Q: How does a binder grip a helix that sets greasy leucines among acidic side chains, which need polar partners once they lose their water? That is the problem at this site on a putative pterin-4-alpha-carbinolamine dehydratase from Neptunomonas.

The target sequence is: MSLEQKTCEACRADAPRVEGDALLHYLEQVSQWTLIDESTEAKISRVYTFADFATAWSFVDKVAALAEAEDHHPKLILEWGKVEVCWWTHKITGLHQNDFICAAKTDRIFAQSTDTES

The starting nanobody is: QVQLVESGGGSVQAGGSLRLSCAASGVTISTYSMGWFRQAPGKQREFVAAILSKSGGIYYADSVKGRFTITRDNAKNTMYLQMDSLKPEDTAVYYCNAYESPDDYTGYSYWGQGTQVTVSS

Predicted starting complex, target first:
Amino acid sequence: MSLEQKTCEACRADAPRVEGDALLHYLEQVSQWTLIDESTEAKISRVYTFADFATAWSFVDKVAALAEAEDHHPKLILEWGKVEVCWWTHKITGLHQNDFICAAKTDRIFAQSTDTES
Amino acid sequence: QVQLVESGGGSVQAGGSLRLSCAASGVTISTYSMGWFRQAPGKQREFVAAILSKSGGIYYADSVKGRFTITRDNAKNTMYLQMDSLKPEDTAVYYCNAYESPDDYTGYSYWGQGTQVTVSS
Repeated sequence: MSLEQKTCEACRADAPRVEGDALLHYLEQVSQWTLIDESTEAKISRVYTFADFATAWSFVDKVAALAEAEDHHPKLILEWGKVEVCWWTHKITGLHQNDFICAAKTDRIFAQSTDTES
Repeated sequence: QVQLVESGGGSVQAGGSLRLSCAASGVTISTYSMGWFRQAPGKQREFVAAILSKSGGIYYADSVKGRFTITRDNAKNTMYLQMDSLKPEDTAVYYCNAYESPDDYTGYSYWGQGTQVTVSS
């Protein structure tokens, strides 16, 4: 089952972070995402580009709906023609499987928006 | 039988450079995601750098960005870690890892025995 087909699970405060070879496993599946703040509070981030503010805003709205449905919420930065989405899990100060699930679903939302615009 | 053998470790003064090698046998490394990890005494093993098999994506831990460079030589079936501007905090045993990307299944991971890097102030 690919990441975008999975559902986020409740994360316990003592859940282990995605580290070691598990990190390689997940990064391969969200290969356009970057790893940031790894030494302090590891996060994954991707910048998406759009034709204008309205299409970027529409994308943000869909990502926010995803976040509500999964009960897991990202950092979102909306600019003219650009959205940065950042996933991590505050409770464990780092990365959980949920962050990669949500990143894959974010990628799918973006792919669907480009298909409708072609 | 898959084997990963690290080499190139040693002692160096702060500001110096080392180049680690991970020679692979029993696999063709171009089909694996390859990584470097390190473990300092009393600490957990931590991620250093990776080069992914499918995307070719390259990742670095924040603490090594701009100082370390991961490369892969498929003809020699060897991965490298060039370590420049070394700091005492880089002192650790360095391990190479080869990860087989799964289909719909948990992947397999291979680890080397490690090579010691010691950076003195």

A: Every structure here is a computed model of the two proteins together, and every binding outcome is a prediction, not a measurement. Numbering runs sequentially along each chain, with no antibody scheme.

At the start, binder L52 in CDR2 lies against target L24, L27 and E28, while binder S33, S53, K54 and S55 hydrogen-bond to that glutamate. In CDR3, Y99 meets target D21 and H25, and binder S109 hydrogen-bonds to the same aspartate. This design is the first reference, the running best on which each variant is built and against which it is judged.

Q: What does S101->T + T106->G do in CDR3?

A: Predicted affinity rises, and this variant becomes the reference. Binder S101 only grazes target E28, whereas threonine, with its extra methyl group, rests against target H25 and E28. Position 106 has no lasting contact before or after. Elsewhere, binder D104 gains a salt bridge to target K6, and binder D62 loses a like-charge approach to target D37. Either substitution could be responsible.

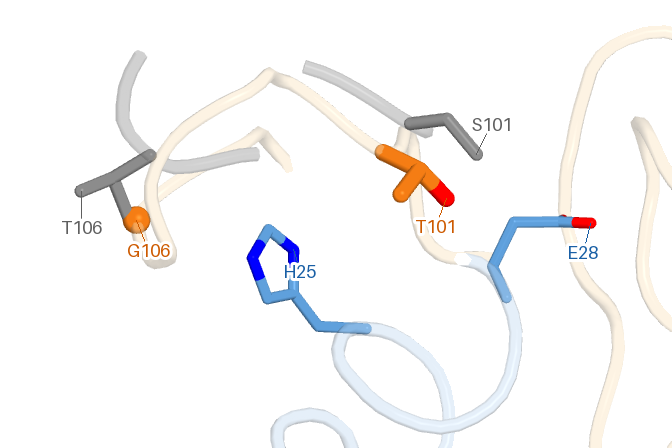
S101->T + T106->G beside target H25 and E28, with old side chains gray, new ones orange and target residues blue. These views use one predicted model apiece and draw its polar contacts as dashes; the discussion ignores those that don't recur across predictions.

Q: And Y59->L in CDR2 with N97->D in CDR3?

A: This is a far poorer predicted binder, with no reliable placement on the target. In the reference, binder Y59 leans on target L27 and hydrogen-bonds to the backbone of target S31, while binder N97 skims target D21 and L24. Losing the ring may hurt, as may bringing an acid near target D21.

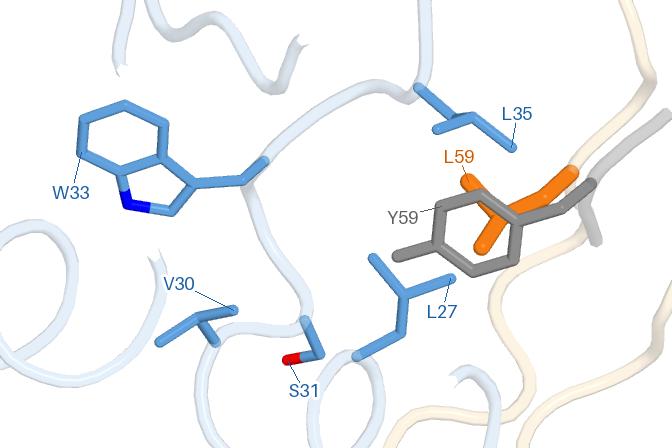
Y59->L with target L27, V30, S31, W33 and L35.

Q: What about Y108->E alone?

A: It is predicted to improve binding and is carried forward. Neither tyrosine nor glutamate at this CDR3 position keeps contact with the target, and binder S109 loses its packing against target D21. The gain belongs to this substitution, but the contacts do not explain it.

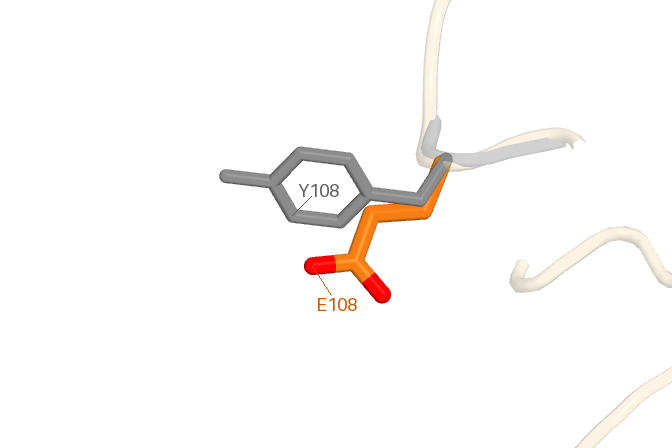
Y108->E, with no target residue near enough to draw.

Q: How does E100->H + P102->E fare in the same loop?

A: It outperforms the reference in silico and replaces it. Position 100 stays free of steady contact. Binder P102 brushes target H25, and the glutamate brushes target H25 and Q29. Removing proline's backbone restraint might let the loop settle, though such faint contacts establish little.

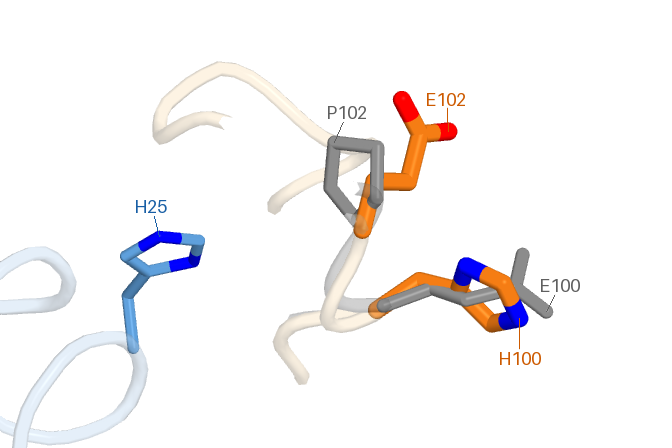
E100->H + P102->E near target H25.

Q: What happens with Y99->R + S109->W, both in CDR3?

A: Predicted affinity falls sharply, and the complex cannot be modeled with confidence. Binder Y99 normally spreads over target D21, L24 and H25 and hydrogen-bonds to the histidine, while binder S109 hydrogen-bonds to target D21. Arginine lacks the aromatic ring and tryptophan is much bulkier than serine, so either could spoil the fit.

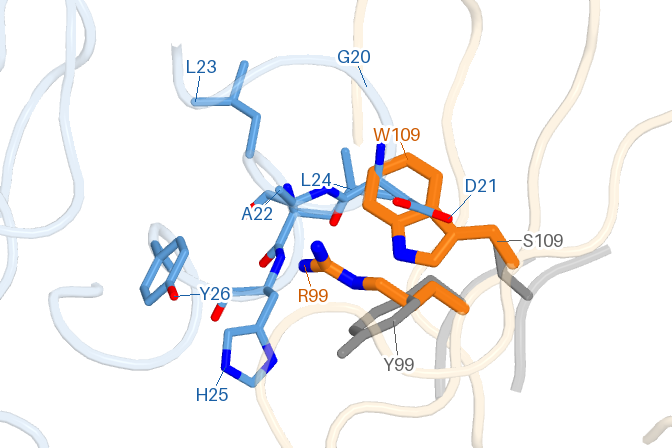
Y99->R + S109->W laid onto the reference pose, with target residues G20 through Y26.

Q: Suppose two starting residues return, with H100->E + T101->S?

A: Predicted binding is essentially unchanged, and the reference stays. Position 100 still holds no contact. Serine trades threonine's packing on target E28 for a light touch on target H25 and E28, and binder E102 gains a backbone hydrogen bond to target Q29. Neither H100 nor T101 of the binder appears essential here.

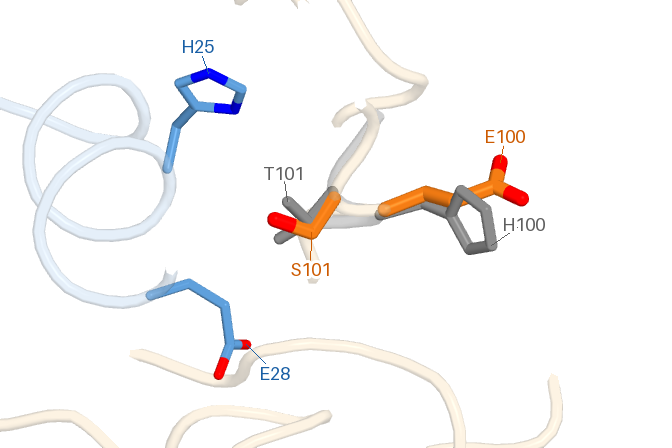
H100->E + T101->S beside target H25 and E28.

Q: What comes of removing two CDR3 hydroxyls, with Y105->F + S109->G?

A: The pair is predicted to destabilize the complex severely. In the reference, binder Y105 lies along target D21, A22 and H25, hydrogen-bonding to the aspartate and, through backbone, to the histidine. Phenylalanine keeps none of this, and glycine loses serine's hydrogen bond to target D21. Stripping that carboxylate of its donors is a plausible cause, though the blame cannot be divided.

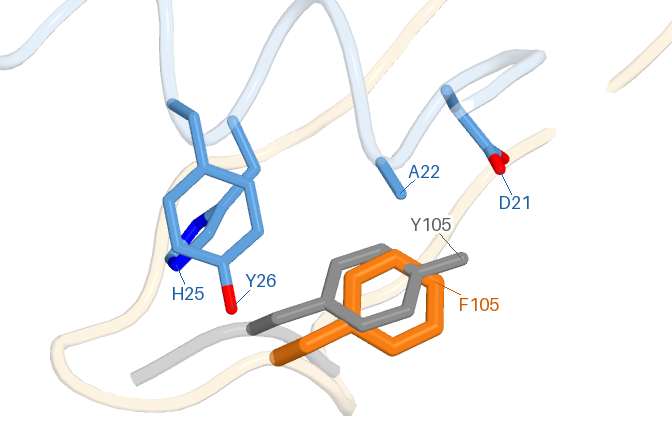
Y105->F with target D21, A22, H25 and Y26.

Q: And S33->N + D104->R, in CDR1 and CDR3?

A: The variant underperforms badly in silico and finds no dependable pose. Binder S33 had nestled against target L24 while hydrogen-bonding to target E28, and binder D104 had paired with target K6. Asparagine may crowd the first site, and arginine would offer the lysine a like charge.

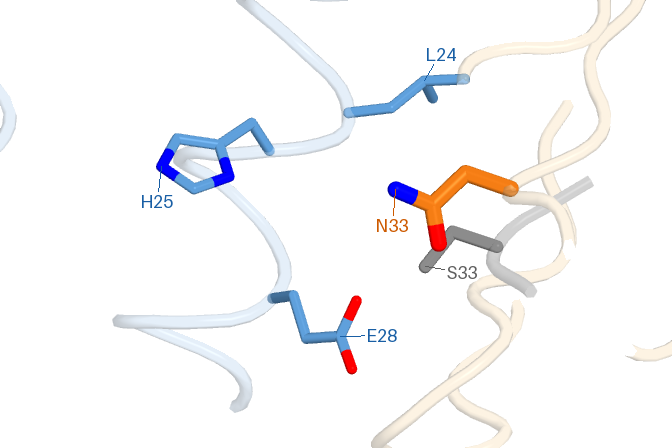
S33->N with target L24, H25 and E28.

Q: What about S53->K + Y105->L, in CDR2 and CDR3?

A: Predicted affinity drops steeply. Lysine keeps the backbone hydrogen bond to target E28 but loses the one from serine's hydroxyl, and forms no salt bridge in exchange. Leucine gives up tyrosine's hold on target D21, A22 and H25. Binder S33 and L52 also slip off target L24, so the disturbance spreads beyond the substituted positions.

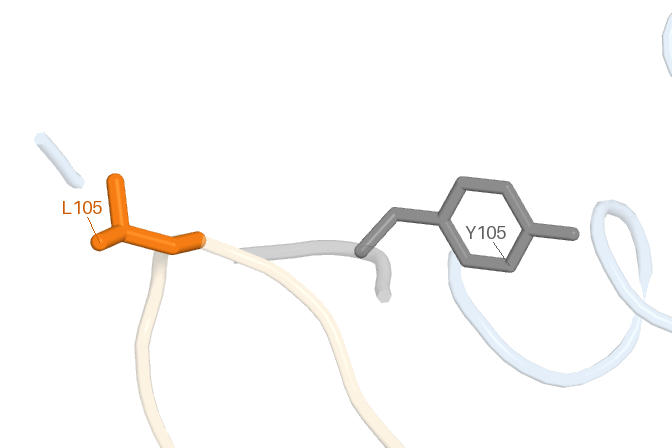
Y105->L with the old binder laid onto the new pose and no target residue close enough to draw.

Q: How does L52->T + S109->T compare?

A: It is a much poorer predicted binder. Threonine at 52 still reaches target L27 and E28 but no longer target L24. Threonine at 109 keeps the hydrogen bond to target D21 and adds packing there. The lost leucine-to-leucine contact looks the likelier cause, although this pair alone cannot show it.

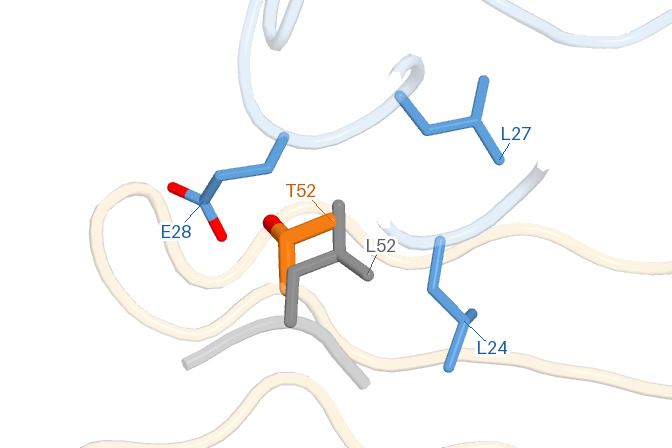
L52->T against target L24, L27 and E28.

Q: What if neighboring CDR3 acids change, with D103->S + D104->R?

A: That is predicted to impair binding heavily. Binder D103 had only fleeting contact with target M1, H25 and Q29, while binder D104 held the salt bridge to target K6. Neither replacement engages the target, and binder Y105 lets go of target D21, which suggests that the loop shifts.

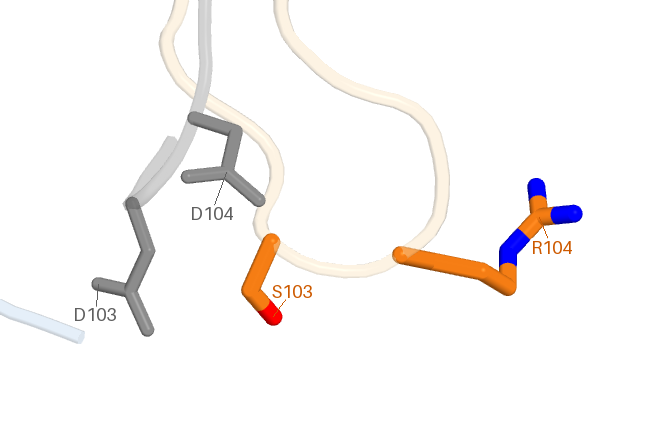
D103->S + D104->R with the old binder laid onto the new pose and no target residue within drawing range.

Q: And Y99->H + S109->Y?

A: Predicted affinity falls a long way, leaving no trustworthy pose to inspect. Histidine is aromatic but may be too small to span target D21, L24 and H25 as binder Y99 does. Tyrosine at 109 retains a hydroxyl but carries it much farther out, perhaps overshooting target D21.

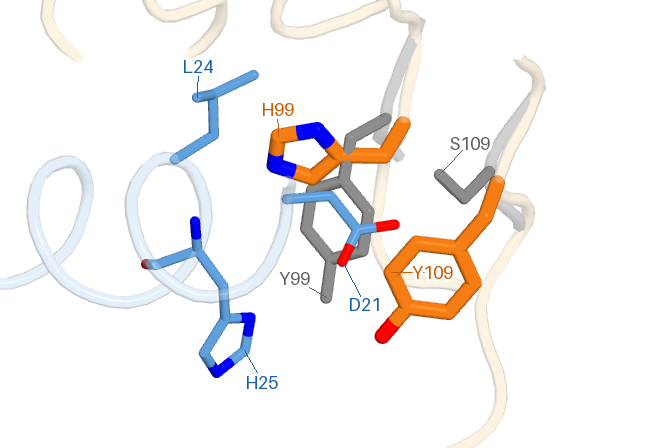
Y99->H + S109->Y laid onto the reference pose, with target D21, L24 and H25.

Q: What does E102->L + D104->R do?

A: It greatly underperforms the reference in silico. Leucine loses glutamate's light contact with target H25 and Q29, and arginine rests on target M1 instead of pairing with target K6. Binder Y59 picks up contacts at target W33, T34 and L35, but binder F37 and L52 leave target L24. Arginine at 104 keeps appearing in poor variants, though always with another substitution.

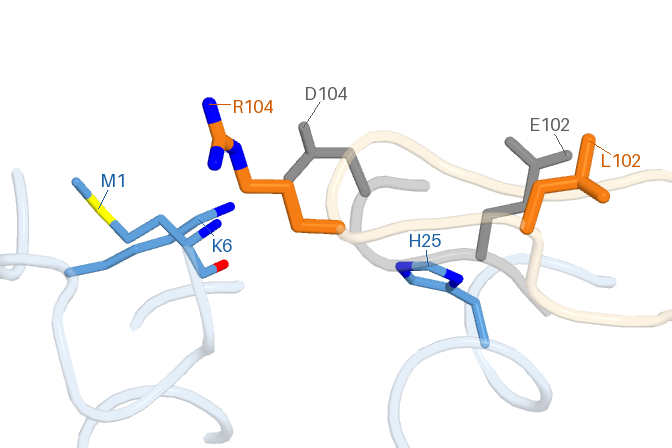
E102->L + D104->R with target M1, K6 and H25.

Q: How about Y99->K + D103->Q?

A: This is predicted to destabilize the complex strongly. Lysine forms a salt bridge with target D21 and still touches target L24, but tyrosine's packing and hydrogen bond with target H25 are gone, and glutamine merely skims that histidine. Binder Y105 also loses target D21. A new charge pair apparently need not repay the contacts lost around it.

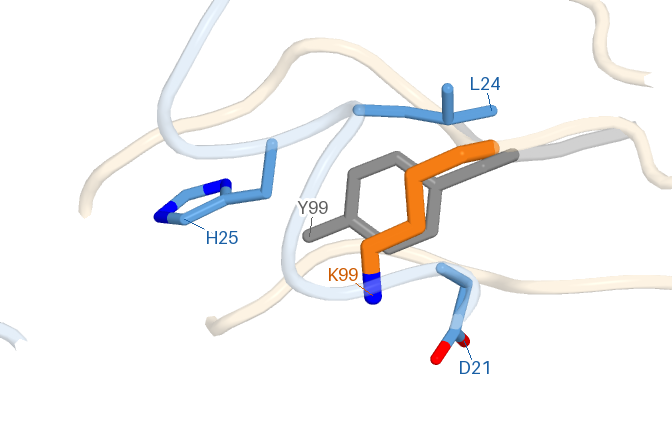
Y99->K with target D21, L24 and H25.

Q: And Y59->F + D104->N?

A: Predicted affinity holds about level, so the reference is kept. Phenylalanine loses the hydrogen bond to the backbone of target S31 but lies against target L27 and S31. Asparagine replaces the salt bridge to target K6 with a hydrogen bond. A ring at 59 and a neutral acceptor at 104 thus seem sufficient.

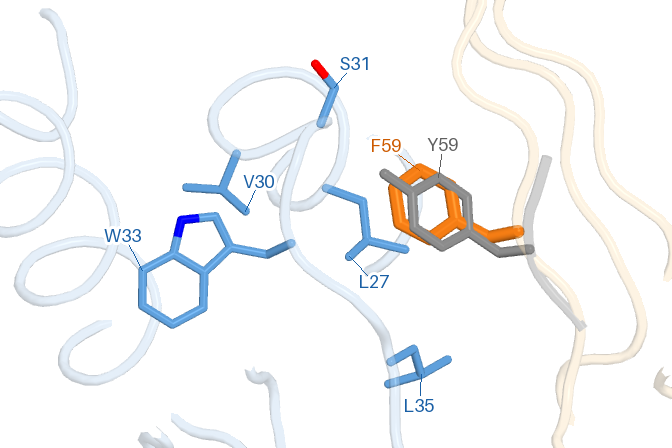
Y59->F with target L27, V30, S31, W33 and L35.

Q: What follows from E102->R + Y105->F?

A: The variant is a poorer predicted binder. Arginine makes no lasting contact, and phenylalanine only grazes target H25, abandoning target D21 and A22. Binder D104 moves from target K6 to target M1. Again the ring at 105 disengages without its hydroxyl, although the charge reversal at 102 may contribute.

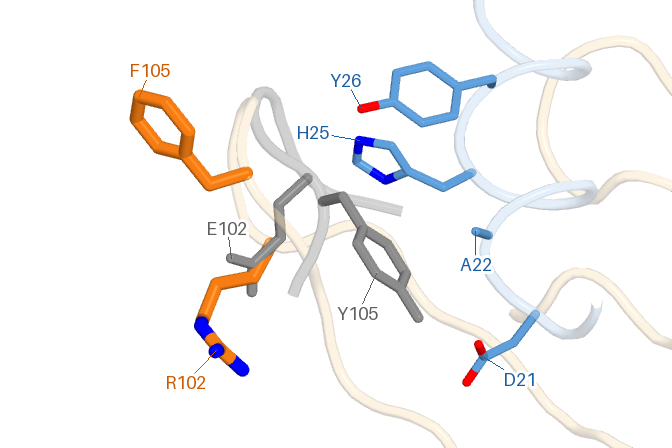
E102->R + Y105->F with target D21, A22, H25 and Y26.

Q: What about S33->F + S53->Y, in CDR1 and CDR2?

A: These substitutions are predicted to impair binding drastically, and no convincing complex emerges. Both serines hydrogen-bond to target E28 in the reference. Large rings probably cannot fit where those short side chains approach the carboxylate.

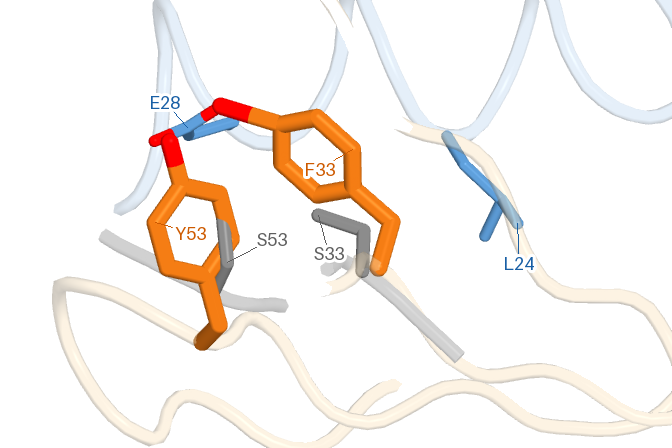
S33->F + S53->Y beside target L24 and E28.

Q: And S109->T by itself?

A: It performs about the same in silico and is not adopted. Threonine preserves the hydrogen bond to target D21 and adds some packing against it. Since this substitution is tolerated alone, the large loss with L52->T + S109->T points to L52->T.

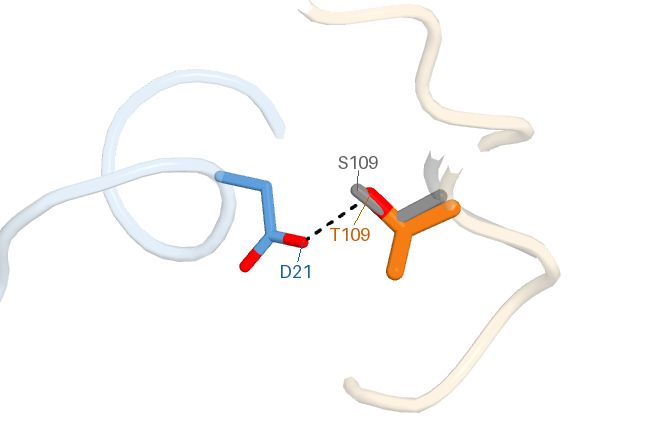
S109->T next to target D21.

Q: What happens with S33->K + D104->T?

A: Predicted affinity plunges, and the binder's position becomes uncertain. Lysine could in principle pair with target E28, but it may be too long for serine's place against target L24. Threonine also removes the charge that paired with target K6, so the two effects cannot be separated.

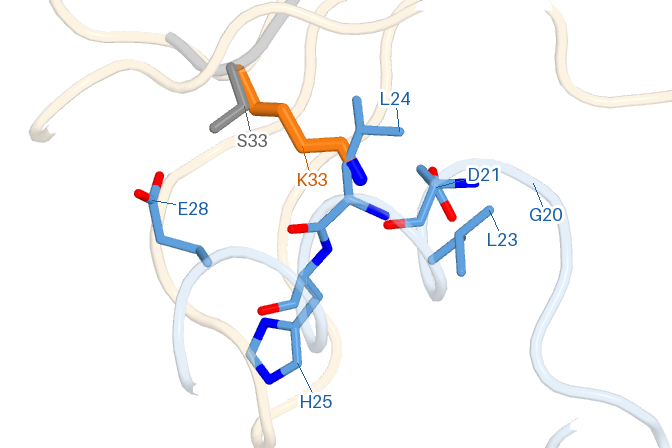
S33->K laid onto the reference pose, with target G20, D21, L23, L24, H25 and E28.

Q: Which design comes out best overall?

A: The one carrying E100->H + S101->T + P102->E + T106->G + Y108->E, all in CDR3. It is a far better predicted binder than the start, and its interface is modeled with confidence.

Its sequence is: QVQLVESGGGSVQAGGSLRLSCAASGVTISTYSMGWFRQAPGKQREFVAAILSKSGGIYYADSVKGRFTITRDNAKNTMYLQMDSLKPEDTAVYYCNAYHTEDDYGGESYWGQGTQVTVSS

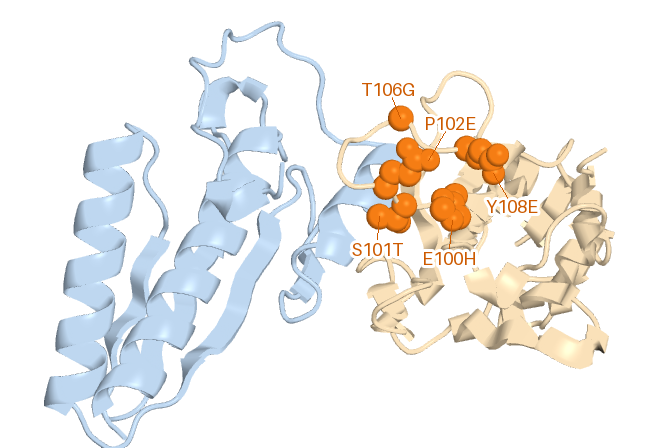
The whole final complex, with the target pale blue, the binder pale orange and side chains that differ from the start as orange spheres.

Q: So what does this target want from a binder?

A: The predictions favor hydroxyl and backbone partners for its acids and nonpolar cover for its leucines. Target E28 is held by binder S33, S53 and S55 and the CDR2 backbone. Target D21 takes hydrogen bonds from binder Y105 and from serine or threonine at 109. Between them, binder L52 covers target L24 and L27, and binder Y99 spans target D21, L24 and H25, with framework F37 and F47 adding nonpolar contact. At the edges, the models accept tyrosine or phenylalanine at binder 59, and aspartate or asparagine at binder 104, facing target K6.

They disfavor shortening binder L52 to threonine. With the caution that paired substitutions require, they also disfavor bulk at binder 33, 53 and 109, replacing either tyrosine at 99 or 105, and arginine at 104. Although the site is acidic, every variant that introduces lysine or arginine is a poorer predicted binder. The predicted gains come from CDR3 positions with little or no direct contact, with the central polar and hydrophobic residues left in place.